# Shaping a nanobody against a Ligilactobacillus equi resolvase

How can one binder satisfy a surface where acidic side chains lie among leucines and aromatic rings? Hydrophobic groups gain from burial, while charges and backbone groups lose their water when covered and need new partners. This is the problem posed by a largely helical site on a resolvase from Ligilactobacillus equi, whose sequence here may represent a single domain. All structures and binding effects below are inferred by computation, and none has been observed.

Target sequence: MLKPKEVSQILDVSVKTLQRWDAKGILVAQRTGHNRRFYSQDQIDKFLQNNSERLEIVSLKGLTSRQQAIIKDLLTDFRKANQVTR

Starting nanobody: QVQLVESGGGLVQAGGSLRLSCAASGSIFRFNNMGWYRQAPGKQREVVATSNSRGDTMYADSVKGRFTISRDNDKNTVDLQMNNLKPEDTADYYCRAIERPLPLLYTYYWGQGTQVTVSS

Backbone model:
């Protein structure tokens, strides 16, 4: 059983952000008999898995501002081309 | 490319001490969180201690006052000093590192684990 402060440190977010995520359904907290939020280790592990498998990261370090703008424009175009069904 | 290598496990008598070490290689970023987890036979893996890049630490209640986590952001290492060990501390111990480059984007890595056995 993980308390909100513990989860906030693991996921590098504020407790306020955890409250917003709970309200929005992004990471839904469980409740004790005293209506305090808690999380299971399994919930946190599944959250990490679900939010890593959908995204890839490429560093733009070492590129000029012009080069970065070109890359960002290309990504936008590819993403639009792929937005058919989700 | 990111690889976590744990060391320092072994057999120790109750009341004894061990120091676990975890070294991360292959990352160009400082990890947002590094920590130690453990899994005893027949149980789920649980958090033992974590440290974020700002130096904040967290400990499971069962280890507070006995275990100390320390982190070197420049070397990407995290150590766990375990004092006053008890038989219930017997488990496989795993290192985990977590990156958060964007608000809802995480990457995470586990080590292969190191066994700690505490005899009475």
């Amino acid at each position: 059983m993980l308390k909100p402060k513990e989860v906030s440190q693991i996921l590098d977010v504020s407790v306020k952000t955890l409250q917003r995520w709970d309200a929005k359904g992004i990471l839904v907290a469980q409740r004790t008999g005293h209506n305090r939020r808690f999380y299971s280790q399994d919930q946190i592990d599944k959250f990490l898995q679900n939010n890593s498998e959908r995204l890839e990261i490429v560093s733009l370090k070492g590129l000029t501002s012009r080069q970065q703008a070109i890359i960002k424009d290309l990504l936008t175009d590819f993403r639009k081309a792929n937005q058919v069904t989700r | 490319q990111v690889q976590l290598v744990e060391s320092g496990g072994g057999l120790v008598q109750a009341g004894g001490s061990l120091r676990l070490s975890c070294a991360a290689s292959g990352s160009i970023f400082r990890f947002n969180n590094m920590g130690w987890y453990r899994q005893a036979p027949g149980k789920q893996r649980e958090v033992v201690a974590t440290s974020n890049s700002r130096g904040d630490t967290m400990y499971a209640d069962s280890v507070k006052g006995r275990f100390t986590i320390s982190r070197d952001n420049d070397k990407n290492t995290v150590d766990l000093q375990m004092n006053n060990l008890k038989p219930e501390d017997t488990a496989d111990y795993y290192c985990r590192a977590i990156e958060r480059p964007l608000p809802l984007l995480y990457t995470y890595y586990w080590g292969q684990g190191t066994q700690v056995t505490v005899s009475s």

Numbering runs sequentially along each chain, without an antibody scheme. Every mutation is in the binder, and each step is made on the best design so far and compared with it.

Step 1. L104->A shortens a CDR3 leucine that rests against target W21. The mutation is predicted to be damaging. Alanine only grazes target N51, and its methyl group is probably too short to cover the tryptophan ring. Leucine stays.

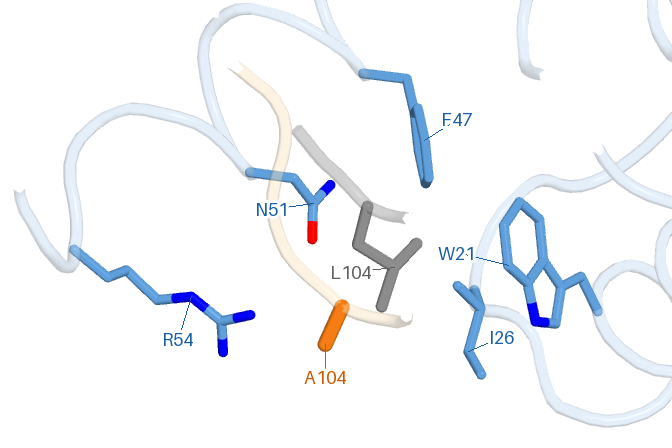
L104->A near target W21, I26, F47 and N51, with the old side chain gray, the new one orange and target residues blue. Each close-up shows one of several predicted models, with close polar atoms joined by dashes; the text counts only contacts that most of the models share.

Step 2. L105->I moves the branch point of a CDR3 side chain that contacts target L55. This is predicted to be tolerated, with essentially no change. Isoleucine lies against target E53 instead, and binder Y106 gains a backbone hydrogen bond to target S52. The exchange seems even, and the mutation is not kept.

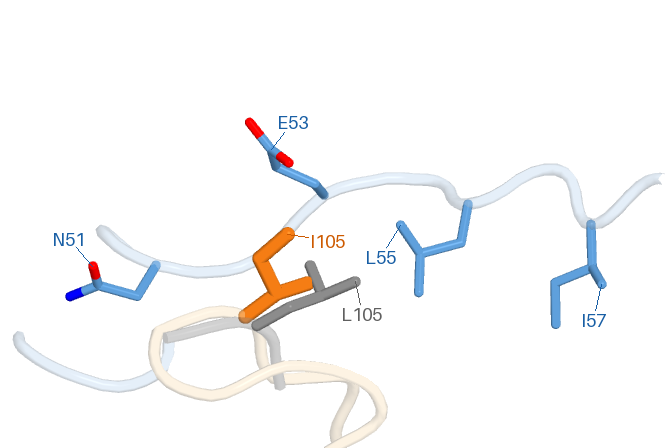
L105->I near target N51, E53, L55 and I57.

Step 3. Y106->R replaces a CDR3 tyrosine that nestles among target L11, F47 and L48, hydrogen-bonds to the L11 backbone and pairs backbone to backbone with target N51. The prediction is severely damaging: no reliable binding arrangement emerges. Putting a charge where a ring met hydrophobic side chains is the likely cost.

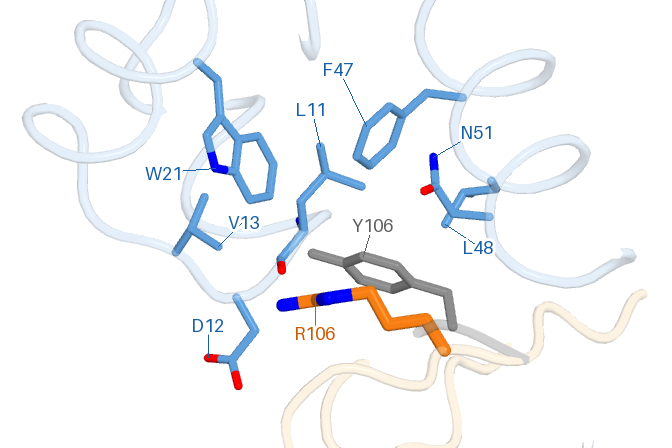
Y106->R, laid onto the earlier design's pose, near target L11, W21, F47 and L48.

Step 4. M58->K alters a CDR2 methionine lying across target E6 and I10. It is predicted to be highly damaging, leaving the binder's placement uncertain. Lysine might seem a natural partner for the glutamate, but methionine's uncharged chain probably suits the neighbouring isoleucine better.

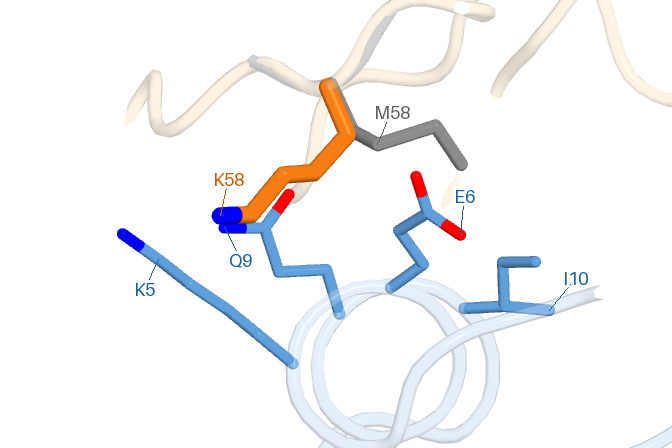
M58->K, laid onto the earlier design's pose, near target K5, E6, Q9 and I10.

Step 5. T57->S/Y108->W changes a CDR2 threonine that brushes target Q9 and a CDR3 tyrosine that covers target L48, Q49 and S52. Together they are predicted to be damaging. Both new residues keep the same partners, so the contacts explain neither the decline nor which mutation causes it.

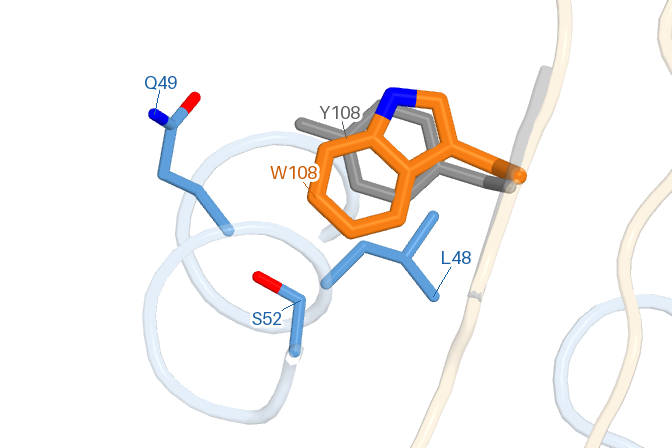
Y108->W near target L48, Q49 and S52.

Step 6. I98->S puts a small hydroxyl side chain in place of a CDR3 isoleucine that leans on target L48. A strongly damaging effect is predicted, and the complex has no dependable model. Serine presumably cannot supply the hydrophobic surface that meets the leucine.

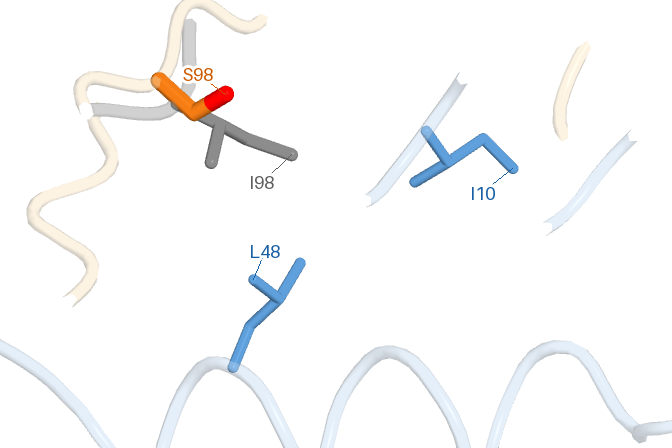
I98->S near target I10 and L48.

Step 7. E99->R/L102->G/L105->M changes three CDR3 residues. Binder E99 and L102 have no lasting target contact, while L105 meets target L55. The combination is predicted to be advantageous and becomes the best design so far. The binder shifts, and its L104 gains contact with target F47. R99 and G102 still lack steady partners, and M105 only skims target N51. The benefit may come from reseating the loop, but no single mutation can be credited.

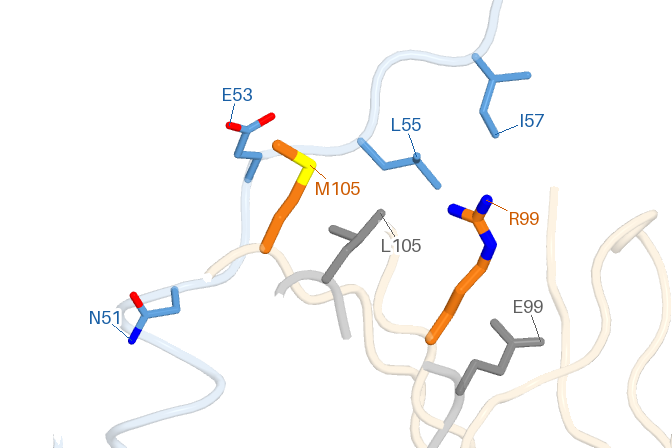
L105->M and E99->R near target N51, E53, L55 and I57.

Step 8. Y108->A removes the ring spread over target L48, Q49 and S52. The mutation is predicted to be advantageous and is carried forward. Alanine retains only the L48 contact, but the binder moves again: its R99 forms a salt bridge with target E53, and its Y106 pairs with the E53 backbone. The ring may have been holding CDR3 away from these partners. A residue with many contacts can still be worth trimming.

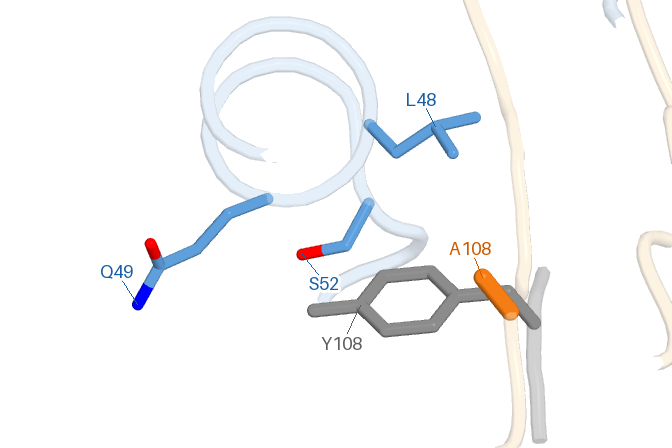
Y108->A near target L48, Q49 and S52.

Step 9. P103->S/T107->S changes two lightly engaged CDR3 residues. The proline brushes target W21, V84 and T85, and the threonine brushes target E53. This pair is predicted to be advantageous, and both serines join the best design so far. S107 hydrogen-bonds to target E53, while S103 just reaches W21. The new bond could account for the gain, as could freeing the backbone from proline; the step does not separate them.

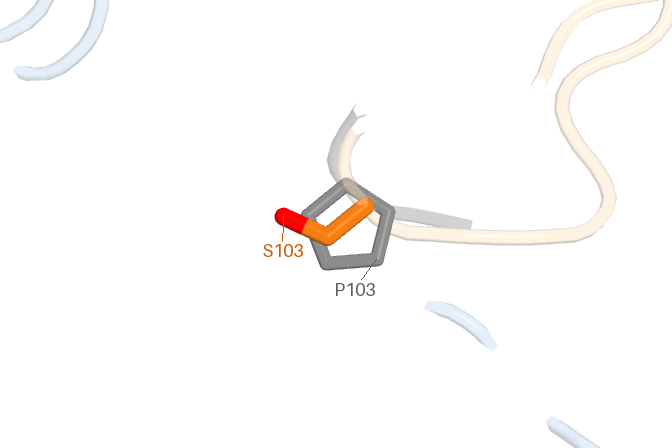
P103->S, with the old binder laid onto the new pose and no target residue close enough to draw.

Step 10. R99->N replaces the arginine paired with target E53. The predicted effect is damaging. Asparagine, shorter and neutral, finds no steady partner, which suggests that the salt bridge now contributes. Arginine remains.

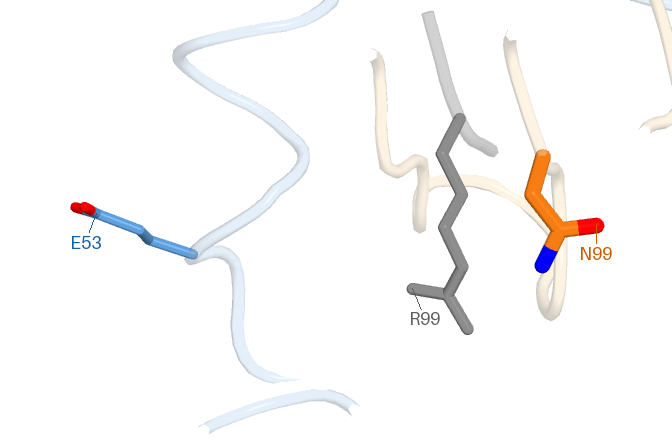
R99->N near target E53.

Step 11. R100->N changes a CDR3 arginine that hydrogen-bonds to the backbones of target D12 and T85 and rests on V84. This mutation is predicted to be very damaging. Asparagine bonds to the target L11 backbone instead, and binder L104 picks up target N51. The short side chain apparently cannot link the two target loops as arginine does.

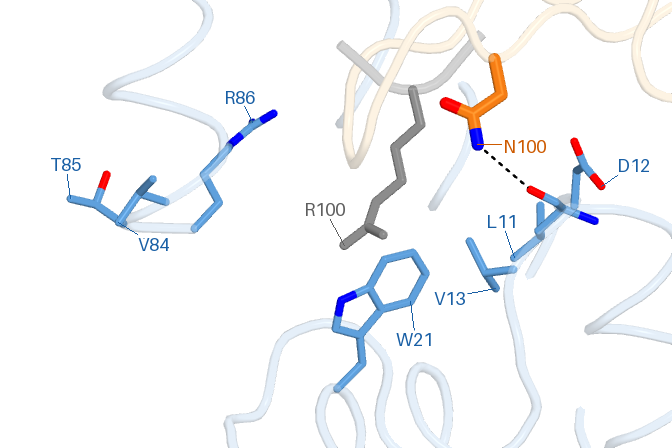
R100->N near target L11, D12, V84 and T85.

Step 12. R100->H places a ring at the same position, where arginine spans target D12, V84 and T85. It is predicted to be damaging, though less so than asparagine. Histidine lies against target D12 and hydrogen-bonds to its side chain and to the L11 and D12 backbones. These bonds may partly compensate, but V84 and T85 are again lost. Arginine is retained.

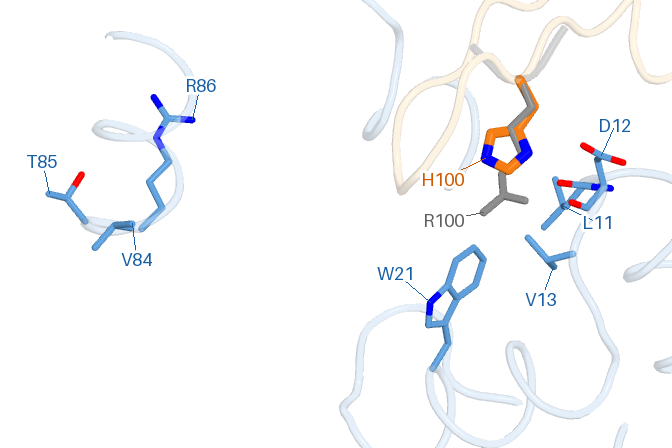
R100->H near target L11, D12, V84 and T85.

Step 13. N33->W/R54->T/R99->H touches all three CDRs. Binder N33, in CDR1, bonds to the target Q9 backbone and contacts I10. Binder R54, in CDR2, forms a salt bridge with target D12 while lying against the like-charged R86, and binder R99 pairs with target E53. The set is predicted to be heavily damaging. W33 covers target Q9 and I10 without the hydrogen bond, and T54 and H99 lose steady contact. Binder M58 slides from target I10 to K5 and Q9, and framework Y37 gains a hydrogen bond to target Q41. Losing both salt bridges plausibly outweighs the additions.

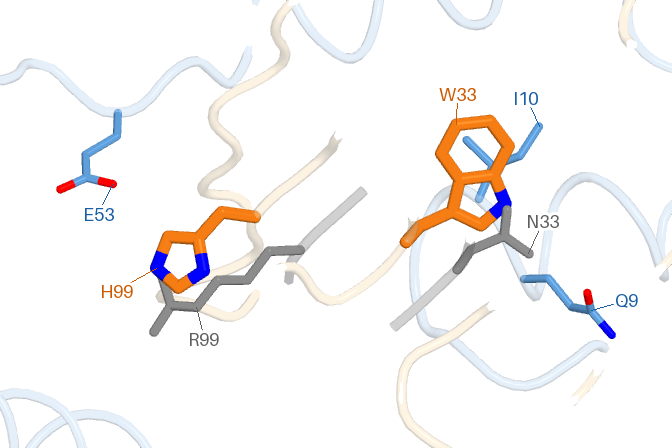
N33->W and R99->H near target Q9, I10 and E53.

Step 14. N32->M/Y106->I replaces a CDR1 asparagine hydrogen-bonded to target D12, along with the tyrosine seated among target L11, F47 and L48. The result is predicted to be severely damaging, with no trustworthy binding geometry. Both replacements are hydrophobic and lack the original side-chain hydrogen-bond donors. Either could be responsible.

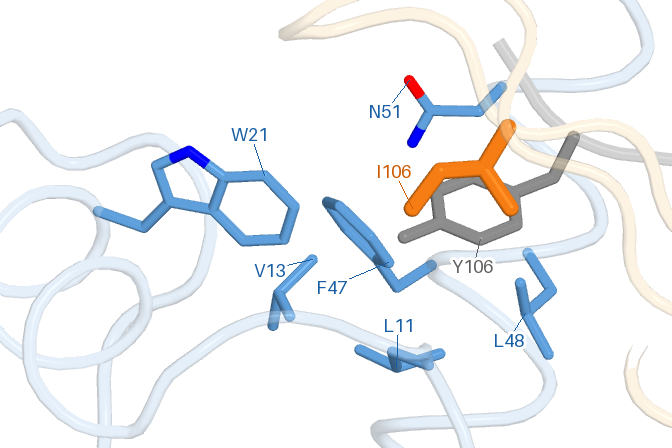
Y106->I near target L11, W21, F47 and L48.

Step 15. R54->S/M58->F/G102->F changes the arginine paired with target D12, the methionine on target E6 and I10, and a glycine that grazes target V84. These mutations are predicted to be highly damaging. S54 and F102 have no lasting partners, F58 contacts target L2 and E6 but misses I10, and binder R99 loses its bridge to target E53. As in step 13, both salt bridges and the contact between position 58 and I10 disappear, a likely shared cause.

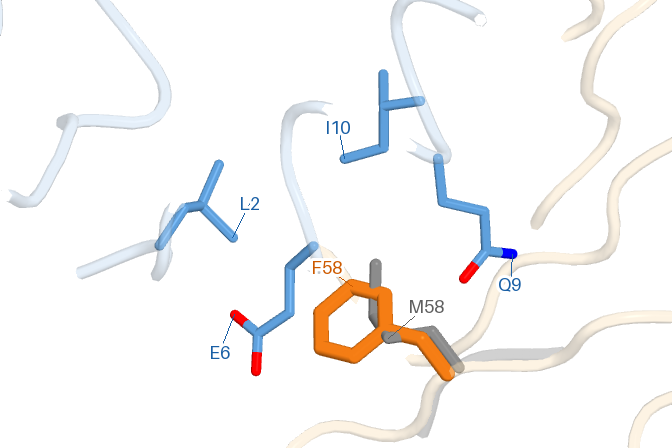
M58->F near target L2, E6, Q9 and I10.

Step 16. I98->Y/R100->Y substitutes aromatic rings for the isoleucine on target L48 and the arginine reaching target D12, V84 and T85. A strongly damaging outcome is predicted, and the binder cannot be placed with confidence. Crowding at position 98 and the loss of arginine's hydrogen bonds are both possible reasons.

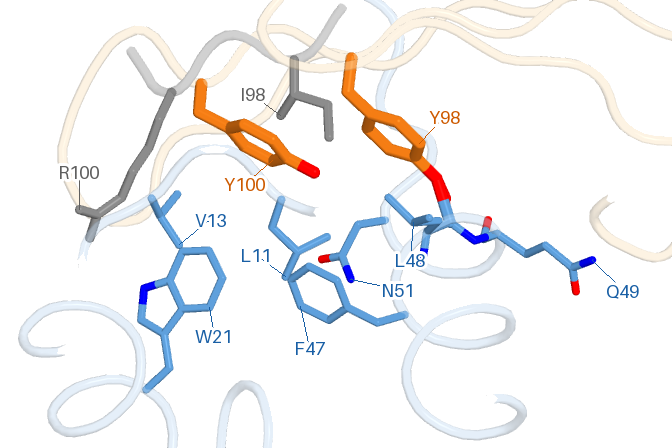
R100->Y and I98->Y near target L11, W21, F47 and L48.

Step 17. N33->Q/T57->N/G102->P lengthens the amide that meets target Q9 and I10, and replaces residues that lightly touch target Q9 and V84, respectively. The trio is predicted to be very damaging and yields no convincing complex. The longer amide might overshoot its backbone partner, or proline might restrict CDR3, but neither idea is tested alone.

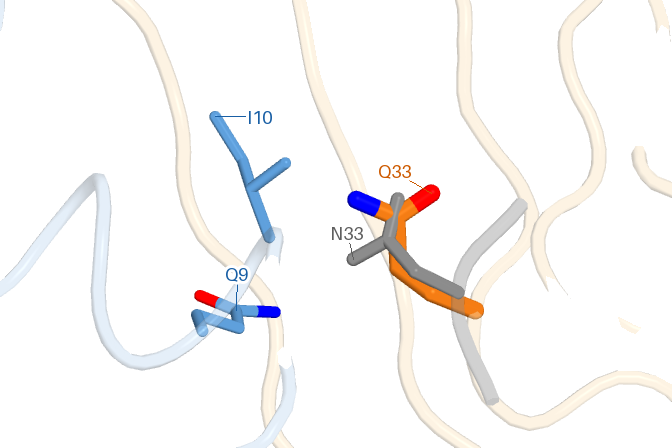
N33->Q near target Q9 and I10.

Step 18. A108->T enlarges the alanine resting on target L48. The mutation is predicted to be damaging. Although bigger, threonine makes only marginal contact with that leucine. Taken with step 8, this suggests that a small nonpolar side chain lets the loop sit more snugly. Alanine stays.

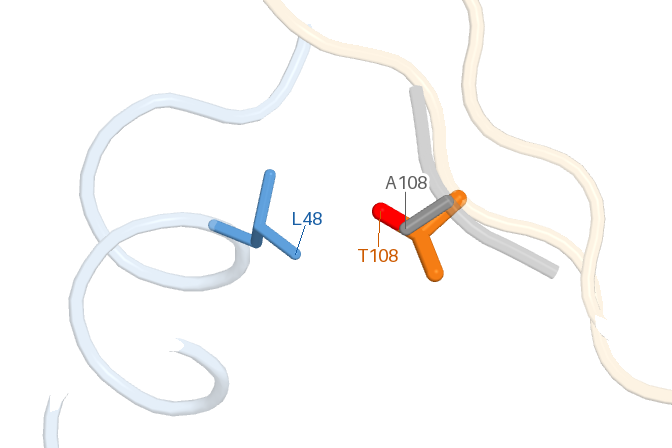
A108->T near target L48.

Step 19. N33->D/L104->G/A108->G alters the asparagine bonded to the target Q9 backbone, the leucine now covering target W21, I26 and F47, and the alanine on target L48. The combination is predicted to be severely damaging, with no credible bound arrangement. Aspartate lacks asparagine's side-chain donor, and the glycines remove hydrophobic contact while loosening the loop. All three may contribute.

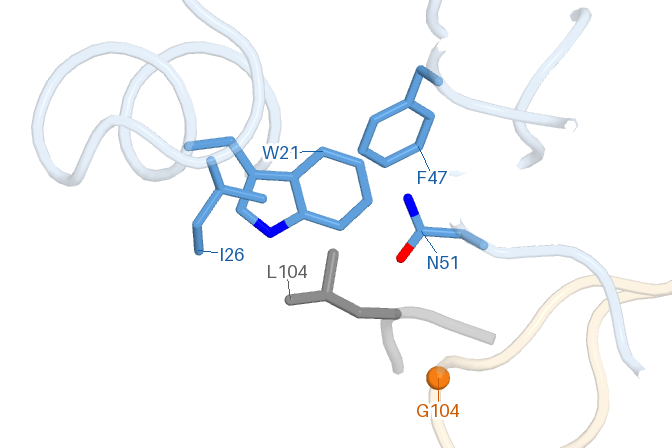
L104->G near target W21, I26, F47 and N51.

The best design overall comes from step 9. It carries E99->R/L102->G/P103->S/L105->M/T107->S/Y108->A, all in CDR3. Its interface is modelled with confidence, and it is predicted to be far better than the starting nanobody.

Final sequence: QVQLVESGGGLVQAGGSLRLSCAASGSIFRFNNMGWYRQAPGKQREVVATSNSRGDTMYADSVKGRFTISRDNDKNTVDLQMNNLKPEDTADYYCRAIRRPGSLMYSAYWGQGTQVTVSS

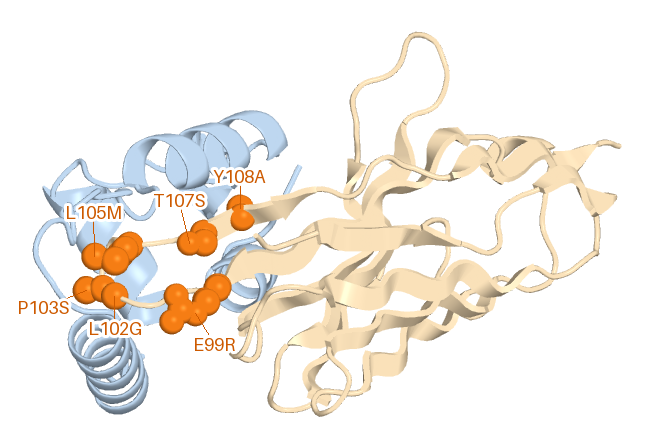
The whole final complex, with the target pale blue, the binder pale orange and side chains that differ from the start as orange spheres.

What does this target want from a binder? On its hydrophobic surface, the predictions favor tyrosine at binder position 106 against target L11, F47 and L48, leucine at 104 over target W21, I26 and F47, and isoleucine at 98 beside target L48. Methionine at 58 suits target E6 and I10. At 108 they favor a side chain as small as alanine, while 105 appears more permissive.

Around that surface, the predictions favor long positive side chains and well-placed hydrogen-bond donors. Binder R99 pairs with target E53, which binder S107 also engages, and binder R100 links the backbones of target D12 and T85. Binder N32 and R54 meet target D12, and binder N33 meets the target Q9 backbone, though these three were changed only alongside other mutations. The modelled salt bridge from binder R96 to target D45 was never tested by mutation.

The predictions argue against positive charge at binder positions 58 and 106, small replacements at 98 and 104, shorter substitutes for the arginines at 99 and 100, and added bulk at 108.